The target is a STAS/SEC14 domain-containing protein from an Anaerolineales bacterium.

Target sequence: MKWELIHNTIDKILVVKTEGVLDLPSADRMRAEGWKVLKEHKYLRCLLDHSKADGISLSTLEIYDLPKRYKELNIPYNFRMAVVVPNTMQEDMAFFETVCRNNGYSVSVFFDHESALSWLKS

Starting antibody Fv, numbered sequentially along each chain: VH: EVQLQQSGPELVKPGASVKISCKASGYIFKVLTINWVKQSHGKSLEWIGNIRFYDDDTSYNQKFKGKATLTVDKSSTTAYMELRSLTSEDSAVYYCTRTMLFGPVIKYWGQGTTLTVSS VL: DIVMTQSHKFMSTSVGDRVSITCKASQDVKIVVAWYQQKPGQSPKLLIYSASFRATGVPDRFTGSGSGTDFTFTISSVQAEDLAVYYCQQSYSTPYTFGGGTKLEIK

Here is the predicted structure of the unmutated complex.
Amino acid sequence: MKWELIHNTIDKILVVKTEGVLDLPSADRMRAEGWKVLKEHKYLRCLLDHSKADGISLSTLEIYDLPKRYKELNIPYNFRMAVVVPNTMQEDMAFFETVCRNNGYSVSVFFDHESALSWLKS
Amino acid sequence: EVQLQQSGPELVKPGASVKISCKASGYIFKVLTINWVKQSHGKSLEWIGNIRFYDDDTSYNQKFKGKATLTVDKSSTTAYMELRSLTSEDSAVYYCTRTMLFGPVIKYWGQGTTLTVSS
Amino acid sequence: DIVMTQSHKFMSTSVGDRVSITCKASQDVKIVVAWYQQKPGQSPKLLIYSASFRATGVPDRFTGSGSGTDFTFTISSVQAEDLAVYYCQQSYSTPYTFGGGTKLEIK
Repeated sequence: MKWELIHNTIDKILVVKTEGVLDLPSADRMRAEGWKVLKEHKYLRCLLDHSKADGISLSTLEIYDLPKRYKELNIPYNFRMAVVVPNTMQEDMAFFETVCRNNGYSVSVFFDHESALSWLKS
Repeated sequence: EVQLQQSGPELVKPGASVKISCKASGYIFKVLTINWVKQSHGKSLEWIGNIRFYDDDTSYNQKFKGKATLTVDKSSTTAYMELRSLTSEDSAVYYCTRTMLFGPVIKYWGQGTTLTVSS
Repeated sequence: DIVMTQSHKFMSTSVGDRVSITCKASQDVKIVVAWYQQKPGQSPKLLIYSASFRATGVPDRFTGSGSGTDFTFTISSVQAEDLAVYYCQQSYSTPYTFGGGTKLEIK
């Protein structure tokens, strides 16, 4: 998997655009890189854009355990992440969203960039 | 919307082979995995194996090795299961299924293909 | 192979009753258990995944719980249309395996 980091300096949002298949090793590397940049710029908002991704290859247990990885990085609970996916993935992404929210993390799934951005700004 | 359309019912003689098709439509991912499940009359469900469209990565239940062969045609987004050396024990409904994006959680089921093996 | 055991093949109930179906795994499967409903003449339908997560469009009366080896599926207020066979399934380790099914009869 490849990703590009795009700084929205006006709104203080880090945009991460992905291509390829997301697996756990790639997700761990992307999270570490993205979190380092967020901390350096003191951003508390991220837009993760998977609209051009080829798929997600994470197991049920890997998804279920993602909040532990956020906690290990000391990601604060007031951090907000909007995730953009094709709308055909709506049901498949509901598990991820629910797992994160049940662990106190502000994560929401969207099907277009504008809705995600609007949510991050509110 | 994900849909799985299977080929129609088959009536075959013992010793023959059959090839059941499963066309996936709607949303198509590179990591799309099709699982096949057998349901004998009035019995529980048995997992046969799966195949991933991206790289033809296959996994079989040991019980079905040598009986079933799974293949895919990426250009038509169609999965196939061939059953060989048919006996009356192979008479069942066979389902193709698709997982959710997250691992092996089966979400979407084809309509089933009834196979009857009789002399 | 991981054996999934549903202790009851048949259960009889009335509309409005609460029903629970249990499933025991022969090994620790964490939370990687699903519950399926199969009505006569139909394909199985996913109701619950990851032990306790309701699939989209599944009514609130269907719930699941458990982890490790012991899992429970509950219908809080049975409806006439809930006449079906219910299967648990583990997908923690291949070969993936199903319980023997529990046929729910409604009077």

All structures and binding changes described here come from computer prediction, not from laboratory measurement.

## Mutant 1: two heavy-chain loops

What happens when the starting antibody receives heavy-chain I28T, F29Y and P104D?

Prediction: Binding is much stronger, and this mutant becomes the parent sequence. In CDR-H1, T28 makes a hydrogen bond to target T88, where isoleucine had no steady contact. Y29 keeps phenylalanine's packing on target G55 and M89, adds A53, D54 and P86, and hydrogen-bonds to the target's H50 backbone. In CDR-H3, D104 replaces a proline that had no steady contact and hydrogen-bonds to the side chain and backbone of target T60. Each substitution supplies a polar group that finds a partner, so the credit cannot be divided.

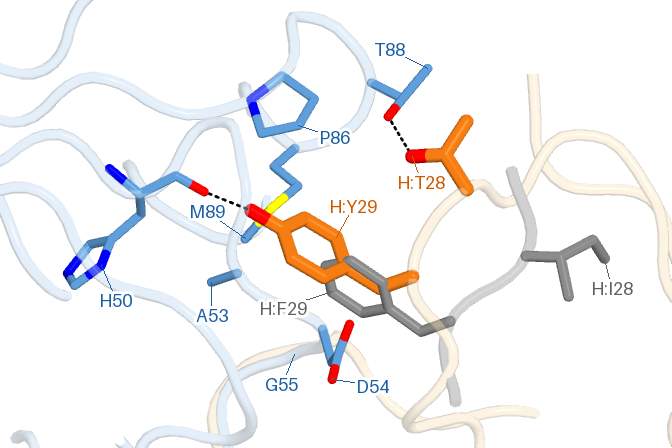
Heavy-chain F29Y and I28T near target H50, G55, T88 and M89, with old side chains gray, new ones orange and target residues blue. These views use one predicted model apiece and draw its polar contacts as dashes; the text counts only contacts that most of the models share.

## Mutant 2: CDR-H3 and the light-chain framework

How does heavy-chain D104S fare alongside light-chain Y49E?

Prediction: The pair is expected to reduce affinity greatly. S104 retains only a backbone hydrogen bond to target T60, losing those made by the carboxylate. E49 still lies against target F95, but a charged group is probably a poorer partner for that ring than tyrosine.

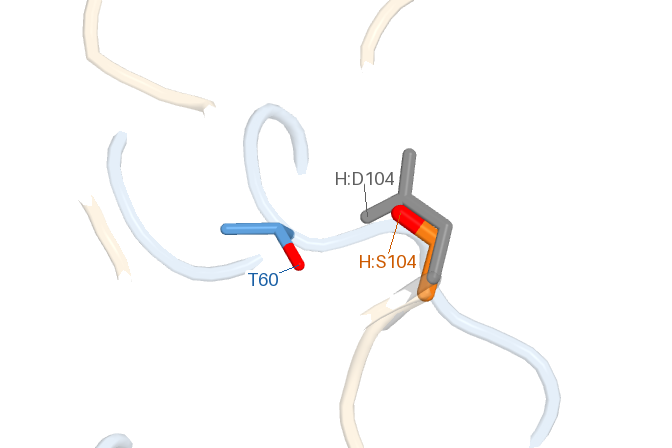
Heavy-chain D104S beside target T60.

## Mutant 3: CDR-H2 and CDR-L1

What follows from heavy-chain R52K and D57E with light-chain K30Y?

Prediction: Binding is about the same, so the parent sequence stays. K52 gives up arginine's hydrogen bond to target S57, and neither acid at heavy-chain 57 makes steady contact. Light-chain Y30 rests on target L61, as lysine did. These positions seem tolerant, although opposing effects could cancel.

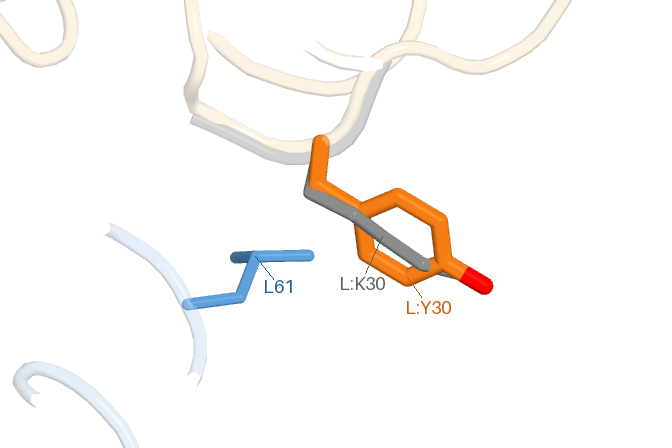
Light-chain K30Y beside target L61.

## Mutant 4: CDR-H3 and CDR-L2

What do heavy-chain G103S and light-chain T56K do?

Prediction: Affinity is essentially unchanged, and neither is kept. S103 preserves glycine's backbone hydrogen bond with target L58. K56 loses threonine's side-chain hydrogen bond to target E91 but keeps the packing and backbone bond. Main-chain interactions need no particular side chain, which may explain the tolerance.

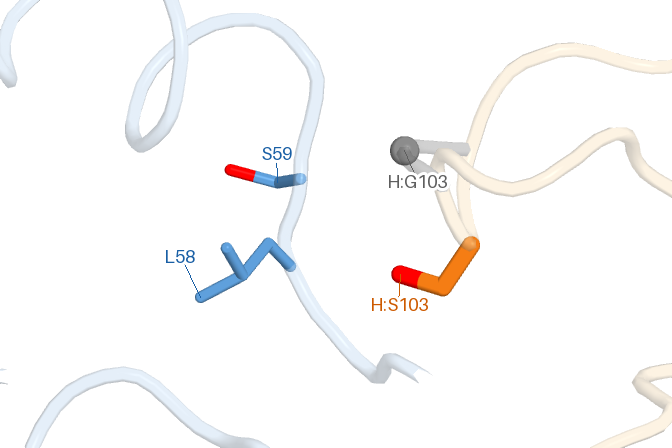
Heavy-chain G103S near target L58 and S59, with the old binder overlaid on the new pose.

## Mutant 5: CDR-H1 and CDR-H3

How does binding respond to heavy-chain K30R and F102I?

Prediction: Binding is stronger, and this becomes the new parent sequence. R30 maintains the salt bridge to target D54, though lysine's packing and backbone bond there disappear. F102 lay against target I56, I63, M89, D92 and M93. I102 keeps I63 and D92, trades the rest for S59, T60 and F95, and bonds to D92 through its backbone. The smaller, branched side chain may seat the loop better between the target's helices, but R30 could also contribute.

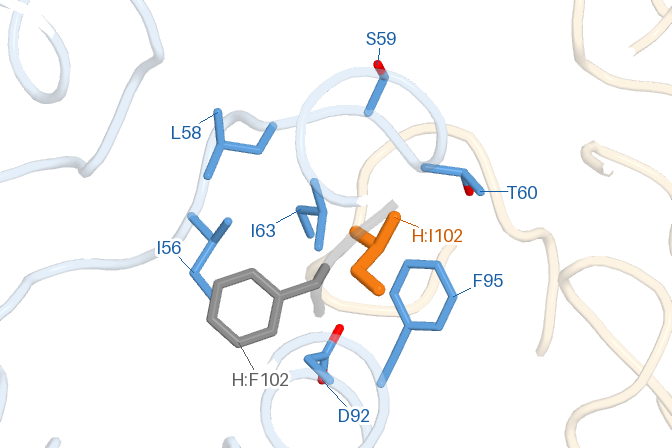
Heavy-chain F102I among target I56, S59, T60, I63, D92 and F95.

## Mutant 6: heavy-chain 29 and 104

What is the effect of heavy-chain Y29F with D104L?

Prediction: Binding is far weaker. In the current parent sequence, Y29 packs on target D54, G55, T88 and M89 and hydrogen-bonds to T88, whereas F29 only grazes D54. L104 lies against target L58 and S59 but cannot reproduce aspartate's hydrogen bonds to T60. Both sites lose polar groups that probably anchor their loops.

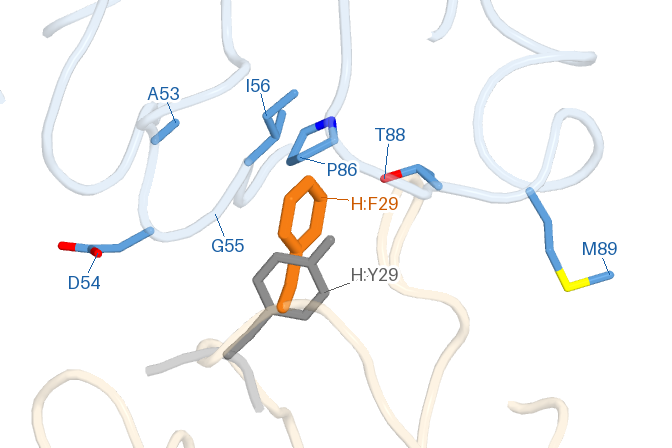
Heavy-chain Y29F near target D54, G55, T88 and M89.

## Mutant 7: CDR-H3 and CDR-L2

What comes of combining heavy-chain M100K and light-chain S50W?

Prediction: This is expected to hurt binding badly. Methionine packed on target E91 and D92, while K100 touches only D92 and forms no salt bridge despite its charge. W50 keeps serine's contact with target F95 and adds packing and a hydrogen bond at T60. Meanwhile heavy-chain I102 loses target S59 and T60, suggesting that the large ring displaces CDR-H3.

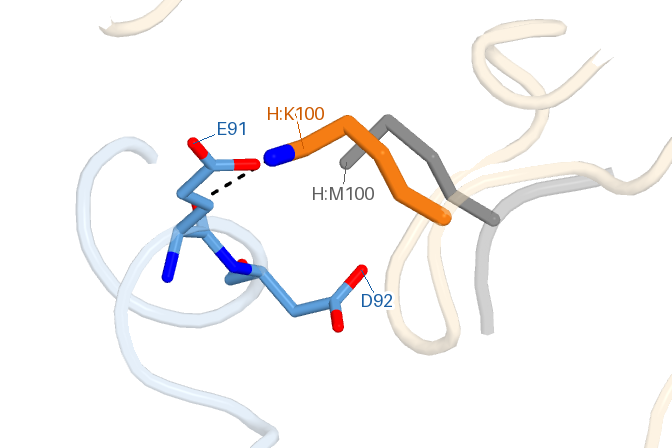
Heavy-chain M100K beside target E91 and D92.

## Mutant 8: CDR-H1 and the CDR-L2 region

Where does heavy-chain Y29W with light-chain Y49L and T56S lead?

Prediction: Affinity is expected to fall. W29 has no steady contact, so tyrosine's packing and its hydrogen bond to target T88 are gone, perhaps because the larger ring does not fit. L49 still meets target F95, and S56 touches target E91 without threonine's hydrogen bonds. Any of the three could contribute.

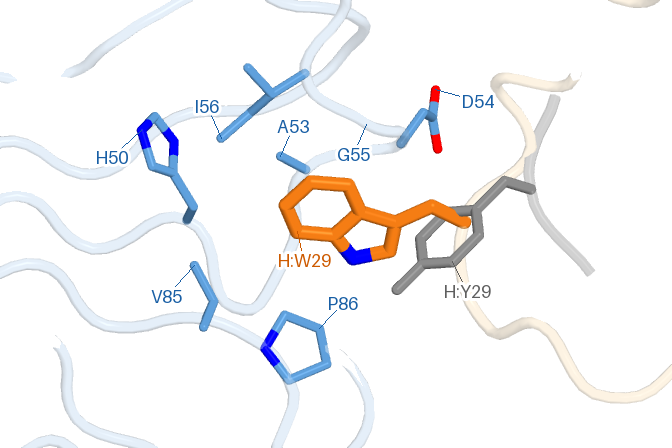
Heavy-chain Y29W near target H50, A53, D54, G55 and P86.

## Mutant 9: within CDR-H3

How do heavy-chain M100L and D104P affect binding?

Prediction: It becomes much weaker. L100 packs on target E91 and D92 just as methionine did. P104, the starting residue, again makes no steady contact, forfeiting aspartate's packing on target S59 and T60 and its hydrogen bonds to T60. The proline is therefore the likelier cause.

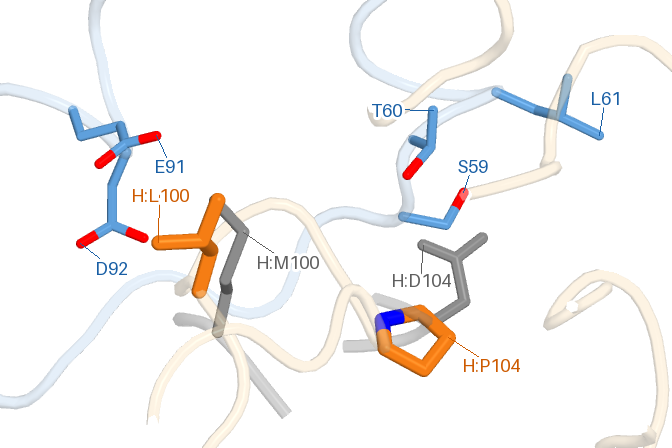
Heavy-chain M100L and D104P with target S59, T60, L61, E91 and D92.

## Mutant 10: CDR-H1 and CDR-H3

What if the heavy chain takes R30L, L101Q and I102V?

Prediction: Together they are expected to reduce affinity. L30 cannot form arginine's salt bridge with target D54. Q101 keeps leucine's contacts with target M89 and D92 and hydrogen-bonds to the T88 backbone, but leaves I56. The shorter V102 picks up target I56 while losing S59, T60 and F95. The new contacts apparently fail to repay the lost charge pairing and packing.

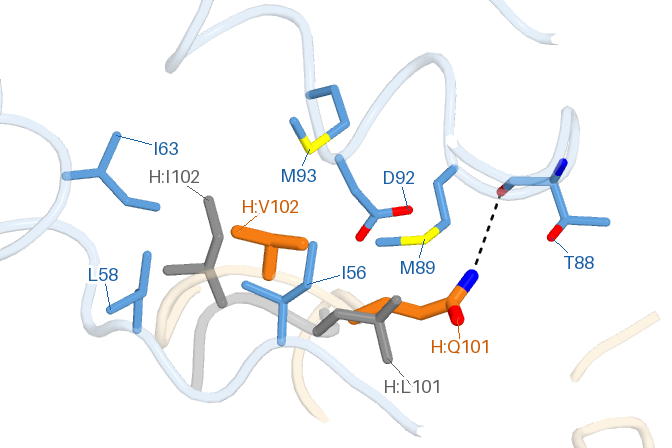
Heavy-chain I102V and L101Q near target I56, I63, T88, M89 and D92.

## Mutant 11: neighboring light-chain positions

What results from light-chain Y49V and S50L?

Prediction: Binding weakens greatly. Both positions still touch target F95, and L50 also reaches T60 and Y64. However, V49 lacks tyrosine's broad aromatic face, and heavy-chain M100, L101 and I102 lose target E91, I56 and S59, respectively. Extra bulk at light-chain 50 may again disturb CDR-H3, and a new salt bridge from heavy-chain R98 to target D92 does not compensate.

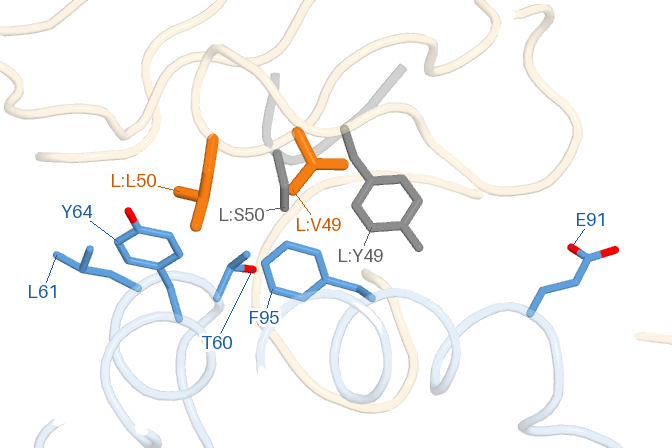
Light-chain S50L and Y49V near target T60, Y64 and F95.

## Mutant 12: within CDR-H3

How does the parent sequence respond to heavy-chain L101D and D104L?

Prediction: A large drop in affinity is expected. L101 packed on target I56, M89 and D92 and bonded to D92 through its backbone. D101 loses all of this and sits close to the like charge of D92, where repulsion is likely. L104 again shifts toward target L58 and lacks aspartate's hydrogen bonds to T60.

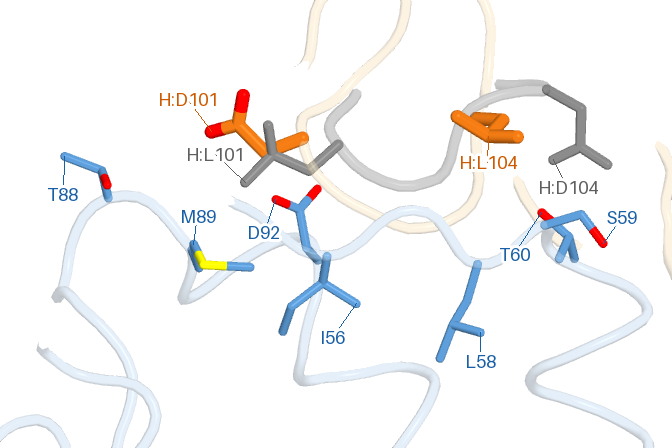
Heavy-chain L101D and D104L near target I56, L58, T60, M89 and D92.

## Mutant 13: heavy-chain 29 and 104

What happens with heavy-chain Y29N and D104G?

Prediction: Binding is much weaker. N29 only brushes target D54, G55, I56 and M89, with no hydrogen bond to T88. G104 has no side chain to offer target T60 and makes no steady contact. Considered with F29 and W29, this suggests that heavy-chain 29 needs tyrosine's particular combination of ring size and hydroxyl.

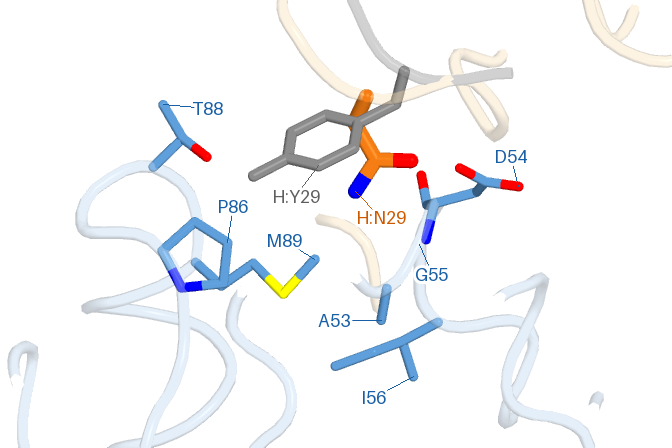
Heavy-chain Y29N near target D54, G55, I56, T88 and M89.

## Mutant 14: the CDR-L2 region

What do light-chain Y49P and A55H bring?

Prediction: They are expected to hurt binding severely. P49 loses tyrosine's contact with target F95, and H55 loses alanine's faint contact with target E91. Heavy-chain I102 also slips off target S59 and T60. Proline removes an aromatic surface and may distort the framework leading into CDR-L2.

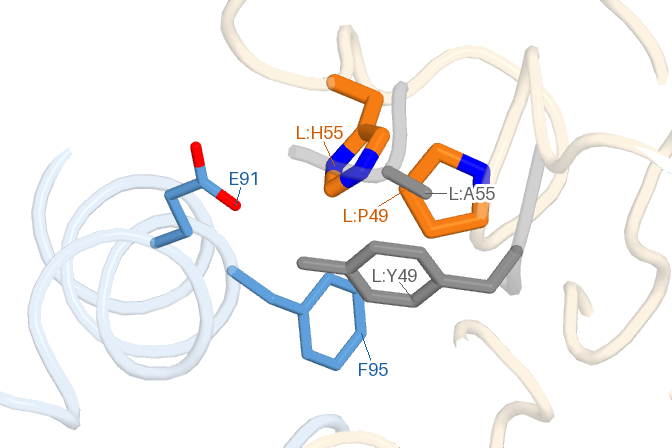
Light-chain Y49P and A55H with target E91 and F95.

## Mutant 15: CDR-H3 and CDR-L2

How does heavy-chain L101V pair with light-chain S50F?

Prediction: The mutant binds far more weakly. V101 holds on to target M89 and D92 but, being shorter than leucine, misses I56. F50 adds target T60 to serine's F95 contact, while heavy-chain I102 loses S59, T60 and F95. The light-chain ring seems to compete for the surface that I102 occupied.

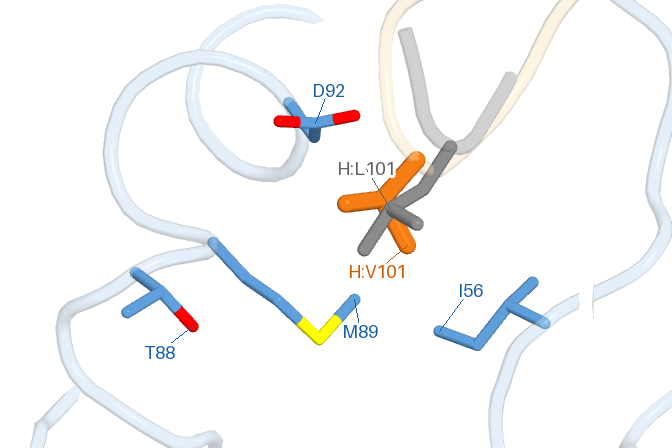
Heavy-chain L101V near target I56, T88, M89 and D92.

## Mutant 16: CDR-H3 and CDR-L2

What is the outcome of heavy-chain L101I and D104Y with light-chain F53L?

Prediction: Affinity is expected to drop sharply. I101 keeps the backbone bond to target D92 but packs only on M89. Y104 abandons target T60, hydrogen-bonding to S57 and lying along S57 to S59. L53 retains target F95 but loses phenylalanine's reach to T98. Hydrogen bonds to S57 appear to be no replacement for those to T60, though lost packing may also matter.

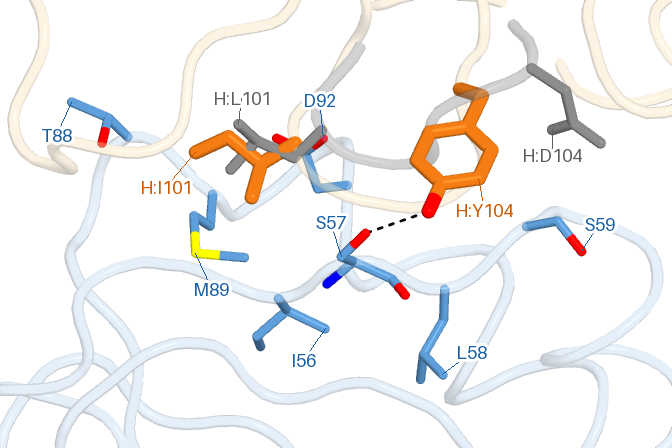
Heavy-chain D104Y and L101I near target I56, S57, L58, S59, M89 and D92.

## Mutant 17: CDR-H3 and CDR-L2

What follows when heavy-chain D104G accompanies light-chain S50N?

Prediction: Binding is considerably weaker. G104 loses aspartate's hold on target S59 and T60. N50 keeps serine's contact with target F95 and gains a hydrogen bond to T60, but heavy-chain I102 leaves S59 and T60. Bonding to T60 from the light chain does not appear to make up for the missing aspartate.

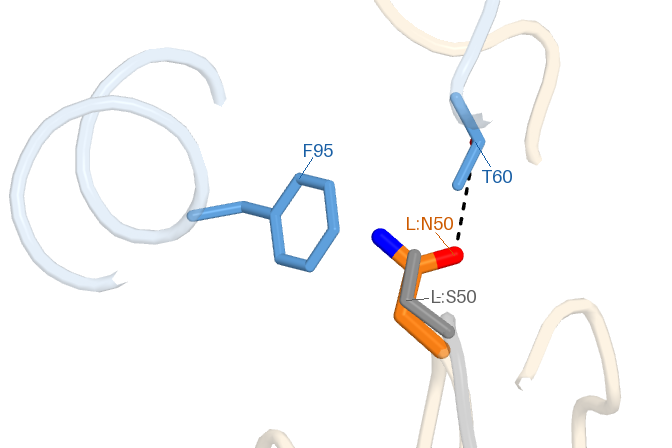
Light-chain S50N beside target T60 and F95.

## What the predictions favor

The best design is mutant 5, which carries heavy-chain I28T, F29Y, K30R, F102I and P104D with an unchanged light chain. Its interface is modelled confidently, and its predicted binding is much stronger than the starting antibody's.

Final sequence: VH: EVQLQQSGPELVKPGASVKISCKASGYTYRVLTINWVKQSHGKSLEWIGNIRFYDDDTSYNQKFKGKATLTVDKSSTTAYMELRSLTSEDSAVYYCTRTMLIGDVIKYWGQGTTLTVSS VL: DIVMTQSHKFMSTSVGDRVSITCKASQDVKIVVAWYQQKPGQSPKLLIYSASFRATGVPDRFTGSGSGTDFTFTISSVQAEDLAVYYCQQSYSTPYTFGGGTKLEIK

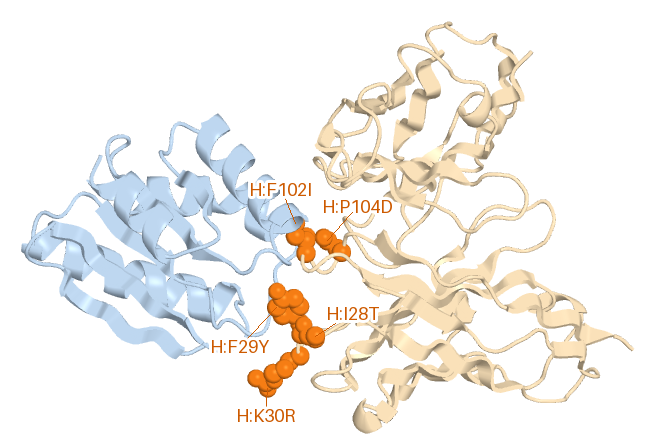
The final complex, with the target pale blue, the binder pale orange and side chains that differ from the start as orange spheres.

Because substitutions always came in groups, preferences at single positions are inferences. The most consistent is for aspartate at heavy-chain 104, hydrogen-bonding to target T60: every mutant replacing it has much weaker predicted binding. The predictions also favor tyrosine at heavy-chain 29, spanning target G55, T88 and M89, and a positive side chain at heavy-chain 30 to pair with target D54.

At the center, they favor leucine at heavy-chain 101 against target I56 and M89 and isoleucine at 102 against target T60, I63 and F95, both bonding to target D92 through the backbone. Target F95 is best served by aromatic residues at light-chain 49 and 53, with a small serine at 50. Heavy-chain 52, 57 and 103 and light-chain 30 and 56 appear more permissive.

The modelled results argue against an acid at heavy-chain 101 next to target D92, proline at heavy-chain 104 or light-chain 49, and larger residues at light-chain 50, whose added contacts repeatedly come with a shift in CDR-H3 packing.